# Side-chain changes in a minibinder against a bacterial ParB/Sulfiredoxin domain-containing protein

The target was a bacterial ParB/Sulfiredoxin domain-containing protein.

Target sequence: MEQKYQIGTISGKIIWDVEKIQKDISQYVIKEYNTFQLLEENPFYGNEQYAMSTDISIPLIVVELKKGKEKLIDGNHRLFKANKSGHKTIAAHYLSEEEHKKYIVEYDEKLYEKIVEEF

Starting binder sequence: SNLSDEAFKNFMERLEKRQRQPNFEPLHKLHKYLKRLYALEKSGQGNSEEAKEARSKIRELTIKILEYAISQGDKELAQVMIDIYTALFQ

Predicted complex (target, then binder):
């Protein structure tokens, strides 16, 4: 079972191969994020009871969609738990715009540029 | 027009139900601005610059998402956009 993360937009969708990112994860720096702020920008709609059973010591994955705009692509449940549990910061691996594009399924430069304009 | 408590709860429930499927970013934004507008109105700040910006963003997003929903034949999504627009801008 391949782990993928998808976002949909009016212009189209982006799908990341998260399993492949995880295999390479040690290459990507870890940054600390304000938990509340990150959750506001990446709202949680999943199962809250299940989220409380996750391991928040495992860093999230955040990508730079464009200059000044980041997106959470892994760890939505852990982020929810961290916020509910009162943790003010949470760790995430950070991938720059150039770094995360390698993991986009069927990457198309023109489509990507059109999609990130919606952000 | 101000968001009534009943309308706000209804719209939030319908938007959240949609978001449990594949993530659709325009709905995330719409959900955020509706929450912001509602909070501002409940605190007496319904005429603030922040509330005006939230209304502007909600108007823009509902129109764009409605056009998208029609293009996809998504009647349920189209209807919730119509209902939000009617409640706020008529």
């Amino acid at each position: 079972m391949e782990q993928k993360y998808q976002i949909g937009t009016i212009s189209g969708k982006i799908i990341w191969d998260v399993e492949k990112i995880q295999k390479d994860i040690s290459q990507y720096v870890i940054k600390e994020y304000n938990t509340f702020q990150l959750l506001e920008e990446n709202p949680f709609y999943g199962n809250e009871q299940y989220a409380m059973s996750t391991d928040i010591s495992i860093p999230l994955i955040v990508v730079e969609l464009k200059k000044g705009k980041e997106k959470l692509i892994d760890g939505n449940h852990r982020l929810f738990k961290a916020n509910k549990s009162g943790h003010k910061t949470i760790a995430a691996h950070y991938l720059s715009e150039e770094e995360h594009k390698k993991y986009i399924v069927e990457y198309d430069e023109k489509l990507y540029e059109k999609i990130v304009e919606e952000f | 027009s101000n968001l009534s408590d009943e309308a706000f709860k209804n719209f939030m429930e319908r938007l959240e139900k949609r978001q449990r499927q594949p993530n659709f970013e325009p709905l995330h934004k719409l959900h955020k601005y509706l929450k912001r507008l509602y909070a501002l109105e409940k605190s007496g700040q319904g005429n603030s610059e922040e509330a005006k910006e939230a209304r502007s963003k909600i108007r823009e997003l509902t129109i764009k998402i409605l056009e998208y929903a029609i293009s996809q034949g998504d009647k349920e999504l189209a209807q919730v956009m119509i209902d939000i627009y009617t409640a706020l801008f008529q």

Every structure and binding outcome described here was predicted by computation, and none was measured.

## F24->L/E25->D/Y68->H

The combination F24->L/E25->D/Y68->H was expected to weaken the complex greatly relative to the template, meaning the best design so far, here the starting binder. In the template, binder F24 lay against target G8, T9 and I10, and binder Y68 also touched I10. Binder E25 formed a salt bridge with target K71 and a backbone hydrogen bond with G8, while contacting I7, T9 and F119. The variant could not be placed reliably on the target, and no single change could be blamed.

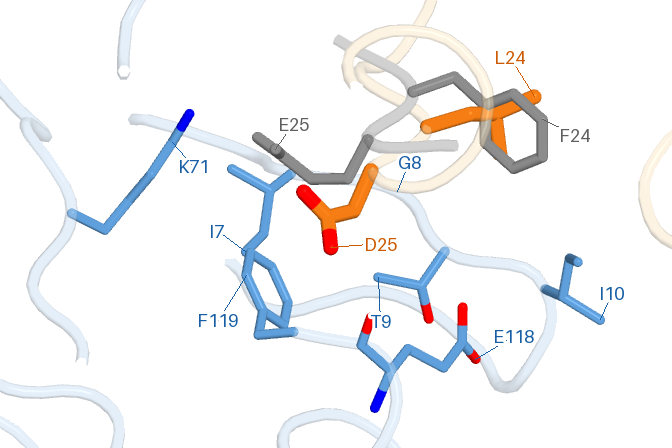
E25->D and F24->L laid onto the template's pose, with old side chains gray, new ones orange, and target I7, G8, T9, I10, K71, E118 and F119 blue. Each close-up shows one of several predicted models, with close polar atoms joined by dashes; the discussion ignores those that don't recur across predictions.

## F24->L

With F24->L alone, predicted recognition of the target deteriorated sharply. The phenylalanine, in a binder loop, had covered target G8, T9 and I10 at the end of a strand, whereas leucine gave no dependable bound arrangement. Hydrophobicity alone thus seemed insufficient, perhaps because a branched side chain cannot lie over glycine as a flat ring does.

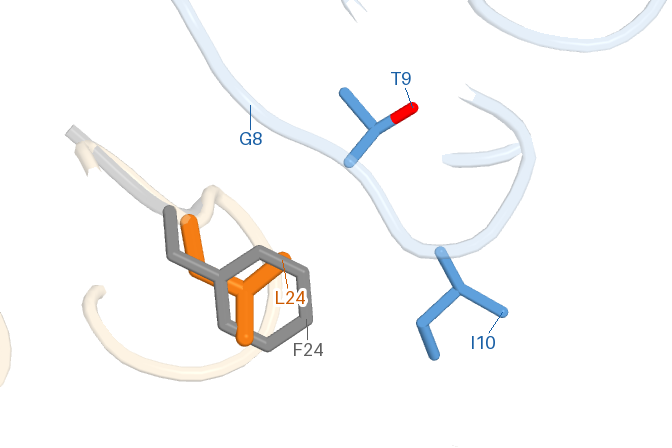
F24->L beside target G8, T9 and I10.

## E16->K

In the E16->K variant, the modelled interaction was about as strong as before, and the template was kept. Both glutamate and lysine, in the binder's first helix, rested against target Y45, suggesting that charge mattered little there. Elsewhere, binder K32 gained contact with target E40 and E41, and binder N23 lost contact with target I7.

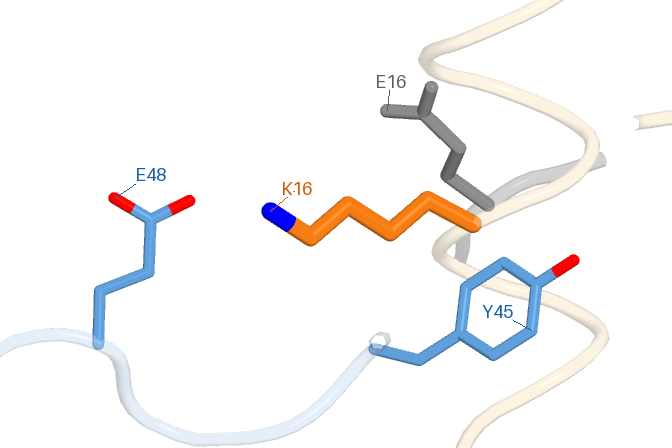
E16->K with target Y45 and E48.

## E25->S

For E25->S, the prediction was much poorer binding. Glutamate, at the start of the binder's second helix, had reached target K71 and F119, but with serine the binder's position became uncertain. Serine retains the backbone atoms that bonded to target G8, so the loss probably reflected the missing charge or side-chain length.

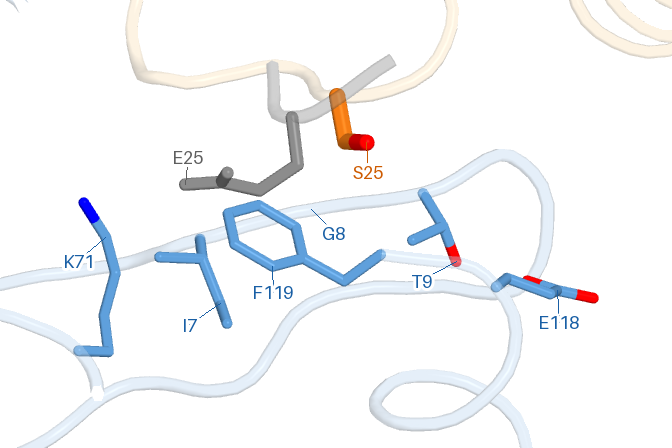
E25->S among target I7, G8, T9, K71, E118 and F119.

## E25->L

When E25->L was introduced, computed binding weakened severely, and no reliable complex emerged. Leucine offered a nonpolar surface that might suit target I7 and F119, but it could not pair with the charge of target K71. Together with the serine result, this suggested a need for the carboxylate.

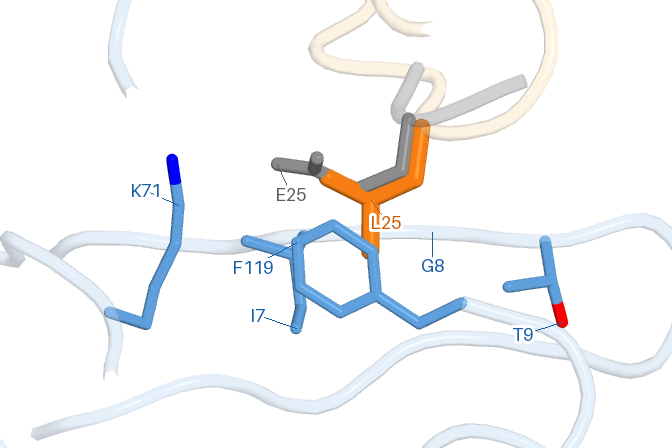
E25->L among target I7, G8, T9, K71 and F119.

## H28->F

The H28->F variant was predicted to bind about as well as the template and was not adopted. Histidine, in the second helix, had both touched and hydrogen-bonded to target Y45. Phenylalanine kept only the packing, and binder N23 lost its contact with target I7. The hydrogen bond was apparently dispensable, or else the larger ring compensated for it.

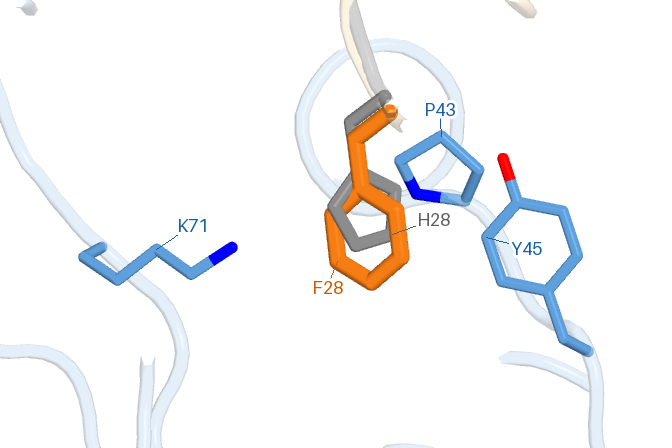
H28->F near target P43, Y45 and K71.

## R20->K/F24->Y/K32->E

R20->K/F24->Y/K32->E was expected to weaken the complex substantially. Binder R20 and K32, in the first and second helices, had only grazed target Y45 and E41, respectively, while binder F24 sat against target G8 to I10. That made the added hydroxyl at position 24 a plausible cause, although this design neither separated the changes nor yielded a trustworthy placement.

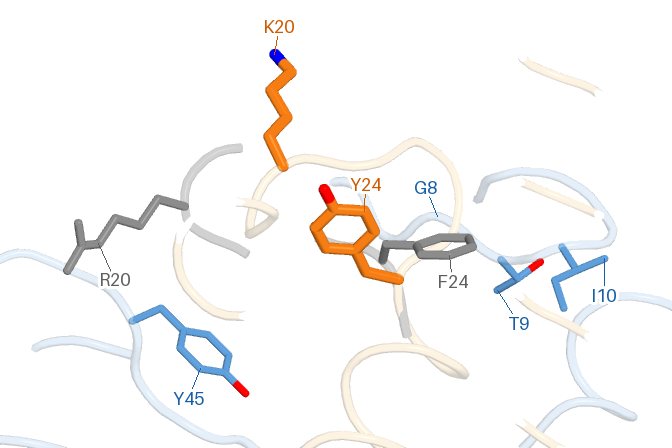
F24->Y and R20->K laid onto the template's pose, with target G8, T9, I10 and Y45.

## F24->Q

Once F24->Q was made, modelled recognition fell far below that of the template. The ring's packing over target G8, T9 and I10 gave way to an ill-defined complex. A flexible polar side chain appeared no more able than leucine to stand in for phenylalanine.

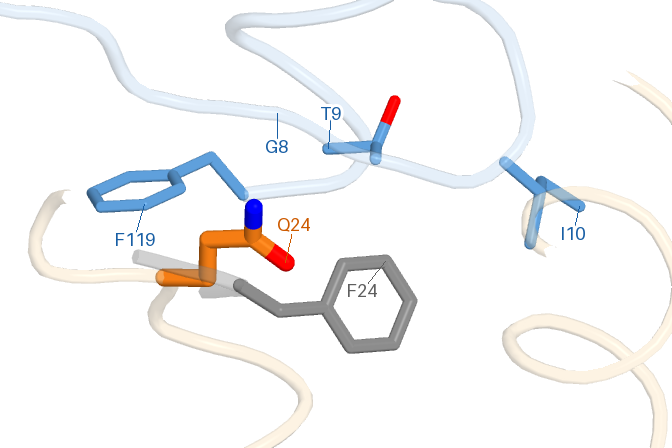
F24->Q beside target G8, T9, I10 and F119.

## H28->N

In the H28->N variant, the predicted interaction was strengthened, and this design became the template. Asparagine preserved the packing and hydrogen bond with target Y45 and added contact with target P43. Its compact amide may have fitted this target loop better than either ring. Binder K32 also met target E40 and E41, and binder N23 left target I7, but the same shifts had accompanied E16->K without benefit.

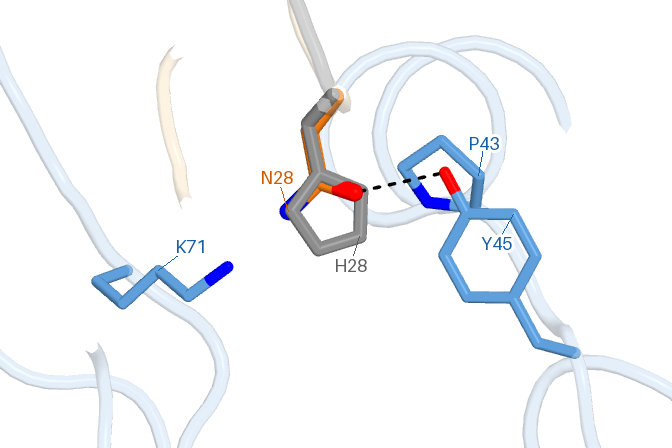
H28->N near target P43, Y45 and K71.

## E25->N/L27->Q/K64->A

The computed result for E25->N/L27->Q/K64->A was a large loss of binding, with no credible bound position. In the template, binder E25 paired with target K71, binder L27 brushed target Y45, and binder K64, in the third helix, touched target I10. Removing the carboxylate was consistent with the earlier losses at position 25, though the other changes could have contributed.

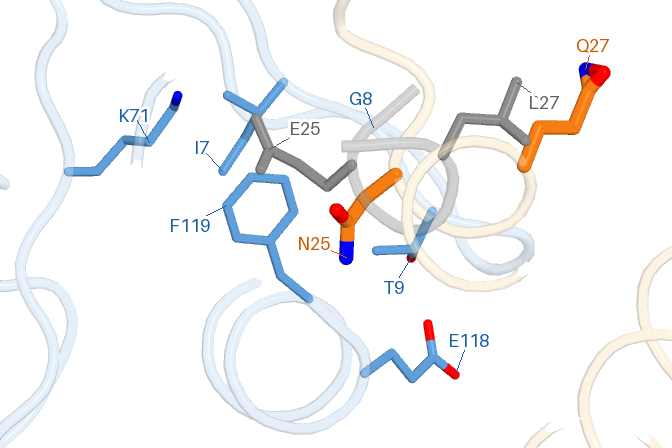
E25->N and L27->Q with target I7, G8, T9, K71, E118 and F119.

## Y68->A

Introducing Y68->A was predicted to weaken binding greatly. Tyrosine had extended from the third helix to target I10, and the alanine variant could not be positioned with confidence. The large side chain may have helped binder F24 and P26 enclose that isoleucine, or may have supported the binder's own fold.

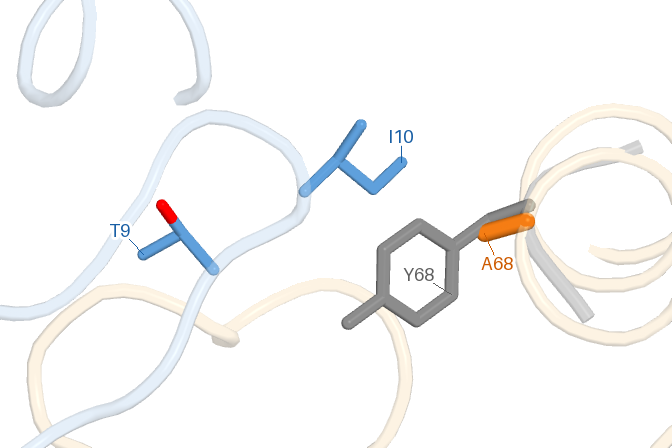
Y68->A laid onto the template's pose, with target T9 and I10.

## P22->E

The P22->E variant was expected to bind more tightly than the template and replaced it, carrying H28->N along. Neither residue at this loop position made lasting contact with the target. However, neighbouring binder N23 gained a hydrogen bond to the backbone of target Q6 and regained target I7, while binder E25 lost packing against target T9 and K71 but kept its salt bridge. The effect was presumably indirect, with removal of the rigid proline letting the loop settle along the target strand.

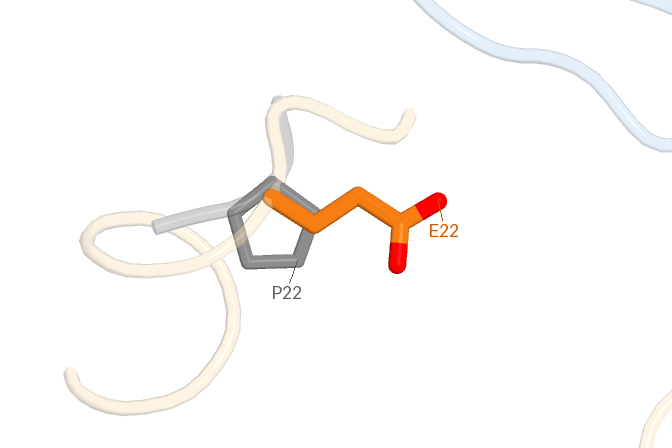
P22->E, with no target residue near enough to be drawn.

## N23->I

N23->I was expected to leave the complex far weaker. In the binder loop, asparagine had hydrogen-bonded to target Y5 and the Q6 backbone, touched I7, and paired its own backbone with that of G8. Isoleucine gave no reliable placement, possibly because its side chain cannot form hydrogen bonds and its branching restricts the backbone.

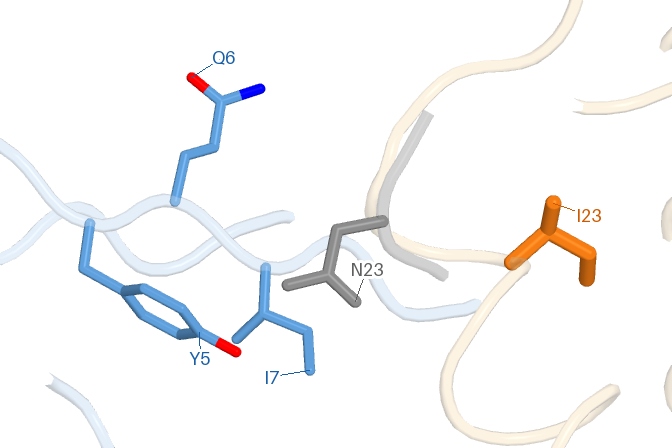
N23->I laid onto the template's pose, with target Y5, Q6 and I7.

## N23->R/R36->Q/K64->N

With N23->R/R36->Q/K64->N, predicted recognition improved, and all three changes entered the template. Binder R23 kept the asparagine's interactions with target Y5, Q6, I7 and G8 and also lay against Y5, as a long hydrogen-bond donor can. Binder Q36 gave up the arginine's salt bridge with target E40, and binder N64 scarcely reached target I10, where lysine had packed. Contacts of binder E25 with target I7 and of binder K32 with target E40 also disappeared. The new packing at position 23 was a possible source of the gain, but no design isolated it.

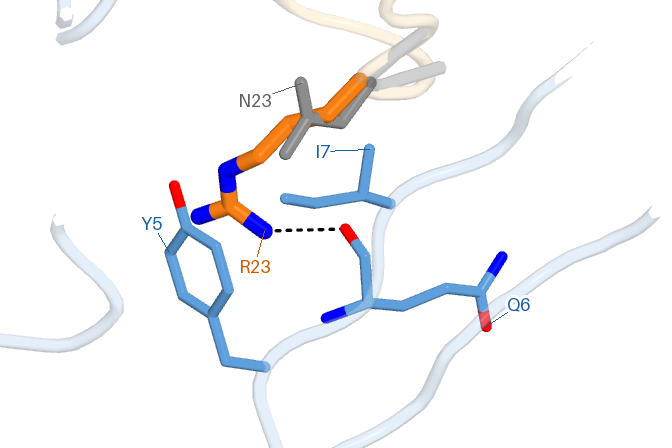
N23->R beside target Y5, Q6 and I7.

## H31->I

In the H31->I variant, modelled binding was essentially preserved, and the template stayed as it was. Isoleucine, in the second helix, leaned on target Y45 as histidine had, implying that this contact required neither a ring nor a polar group.

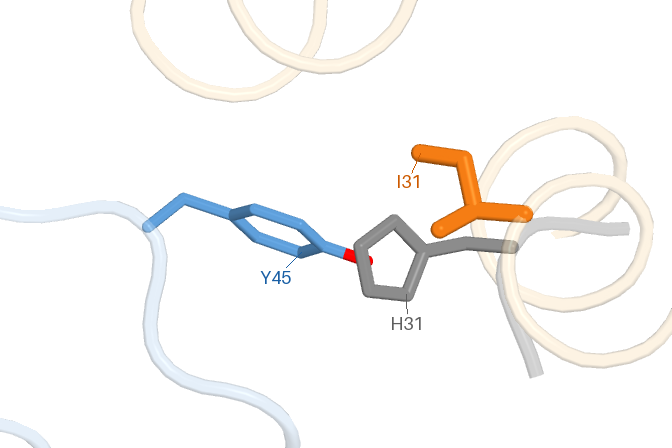
H31->I beside target Y45.

## F24->Y

For F24->Y alone, the prediction was a steep decline in binding. Tyrosine still covered target G8 and T9 but lost I10. The hydrogen bond from binder R23 to target Y5, the salt bridge from binder E25 to target K71, and the contact of binder E16 with target Y45 also vanished. New packing of binder E25, P26 and N64 against target I7, T9 and I10, respectively, did not compensate. Accommodating the hydroxyl seemed to displace the surrounding interface.

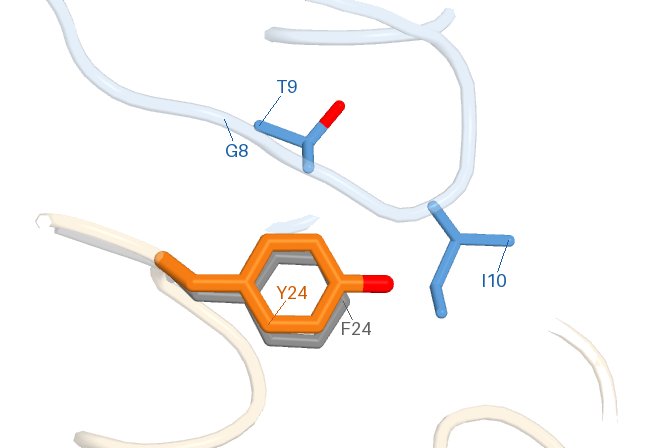
F24->Y beside target G8, T9 and I10.

## The design with P22->E/N23->R/H28->N/R36->Q/K64->N

The best design overall carried P22->E/N23->R/H28->N/R36->Q/K64->N. It was predicted to bind far better than the starting binder, with a confidently modelled interface.

Final binder sequence: SNLSDEAFKNFMERLEKRQRQERFEPLNKLHKYLKQLYALEKSGQGNSEEAKEARSKIRELTINILEYAISQGDKELAQVMIDIYTALFQ

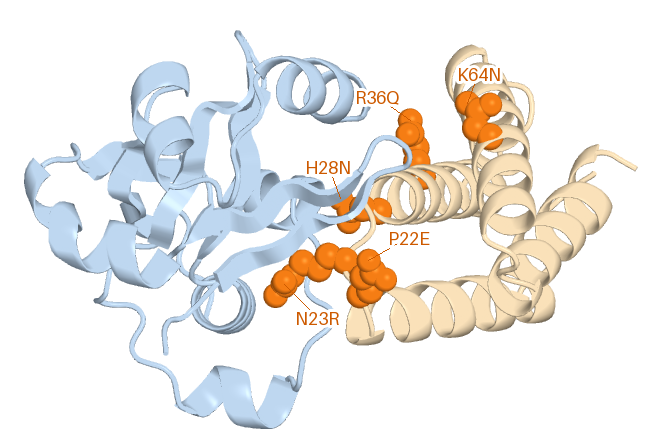
The whole final complex, with the target pale blue, the binder pale orange, and side chains that differ from the start as orange spheres.

The predictions favored a binder whose loop and second helix met the target strand from Y5 to T9, with binder positions 23 and 25 making backbone hydrogen bonds to target G8. They preferred phenylalanine at binder position 24, glutamate at 25 to pair with target K71, and tyrosine over alanine at 68 to cover target I10. Binder position 23 suited a hydrogen-bonding side chain, either asparagine or arginine, and glutamate was preferred to proline at 22. Binder P26 against target I10 and binder K29 against target E118 and F119 persisted in the final model but were never varied.

Around target Y45 the predictions were more permissive. They favored a small polar amide at binder position 28 and tolerated lysine at 16 and isoleucine at 31. The changes they clearly disfavored lay along the target strand and beside I10: leucine, glutamine or even tyrosine at binder position 24, serine or leucine at 25, isoleucine at 23, and alanine at 68.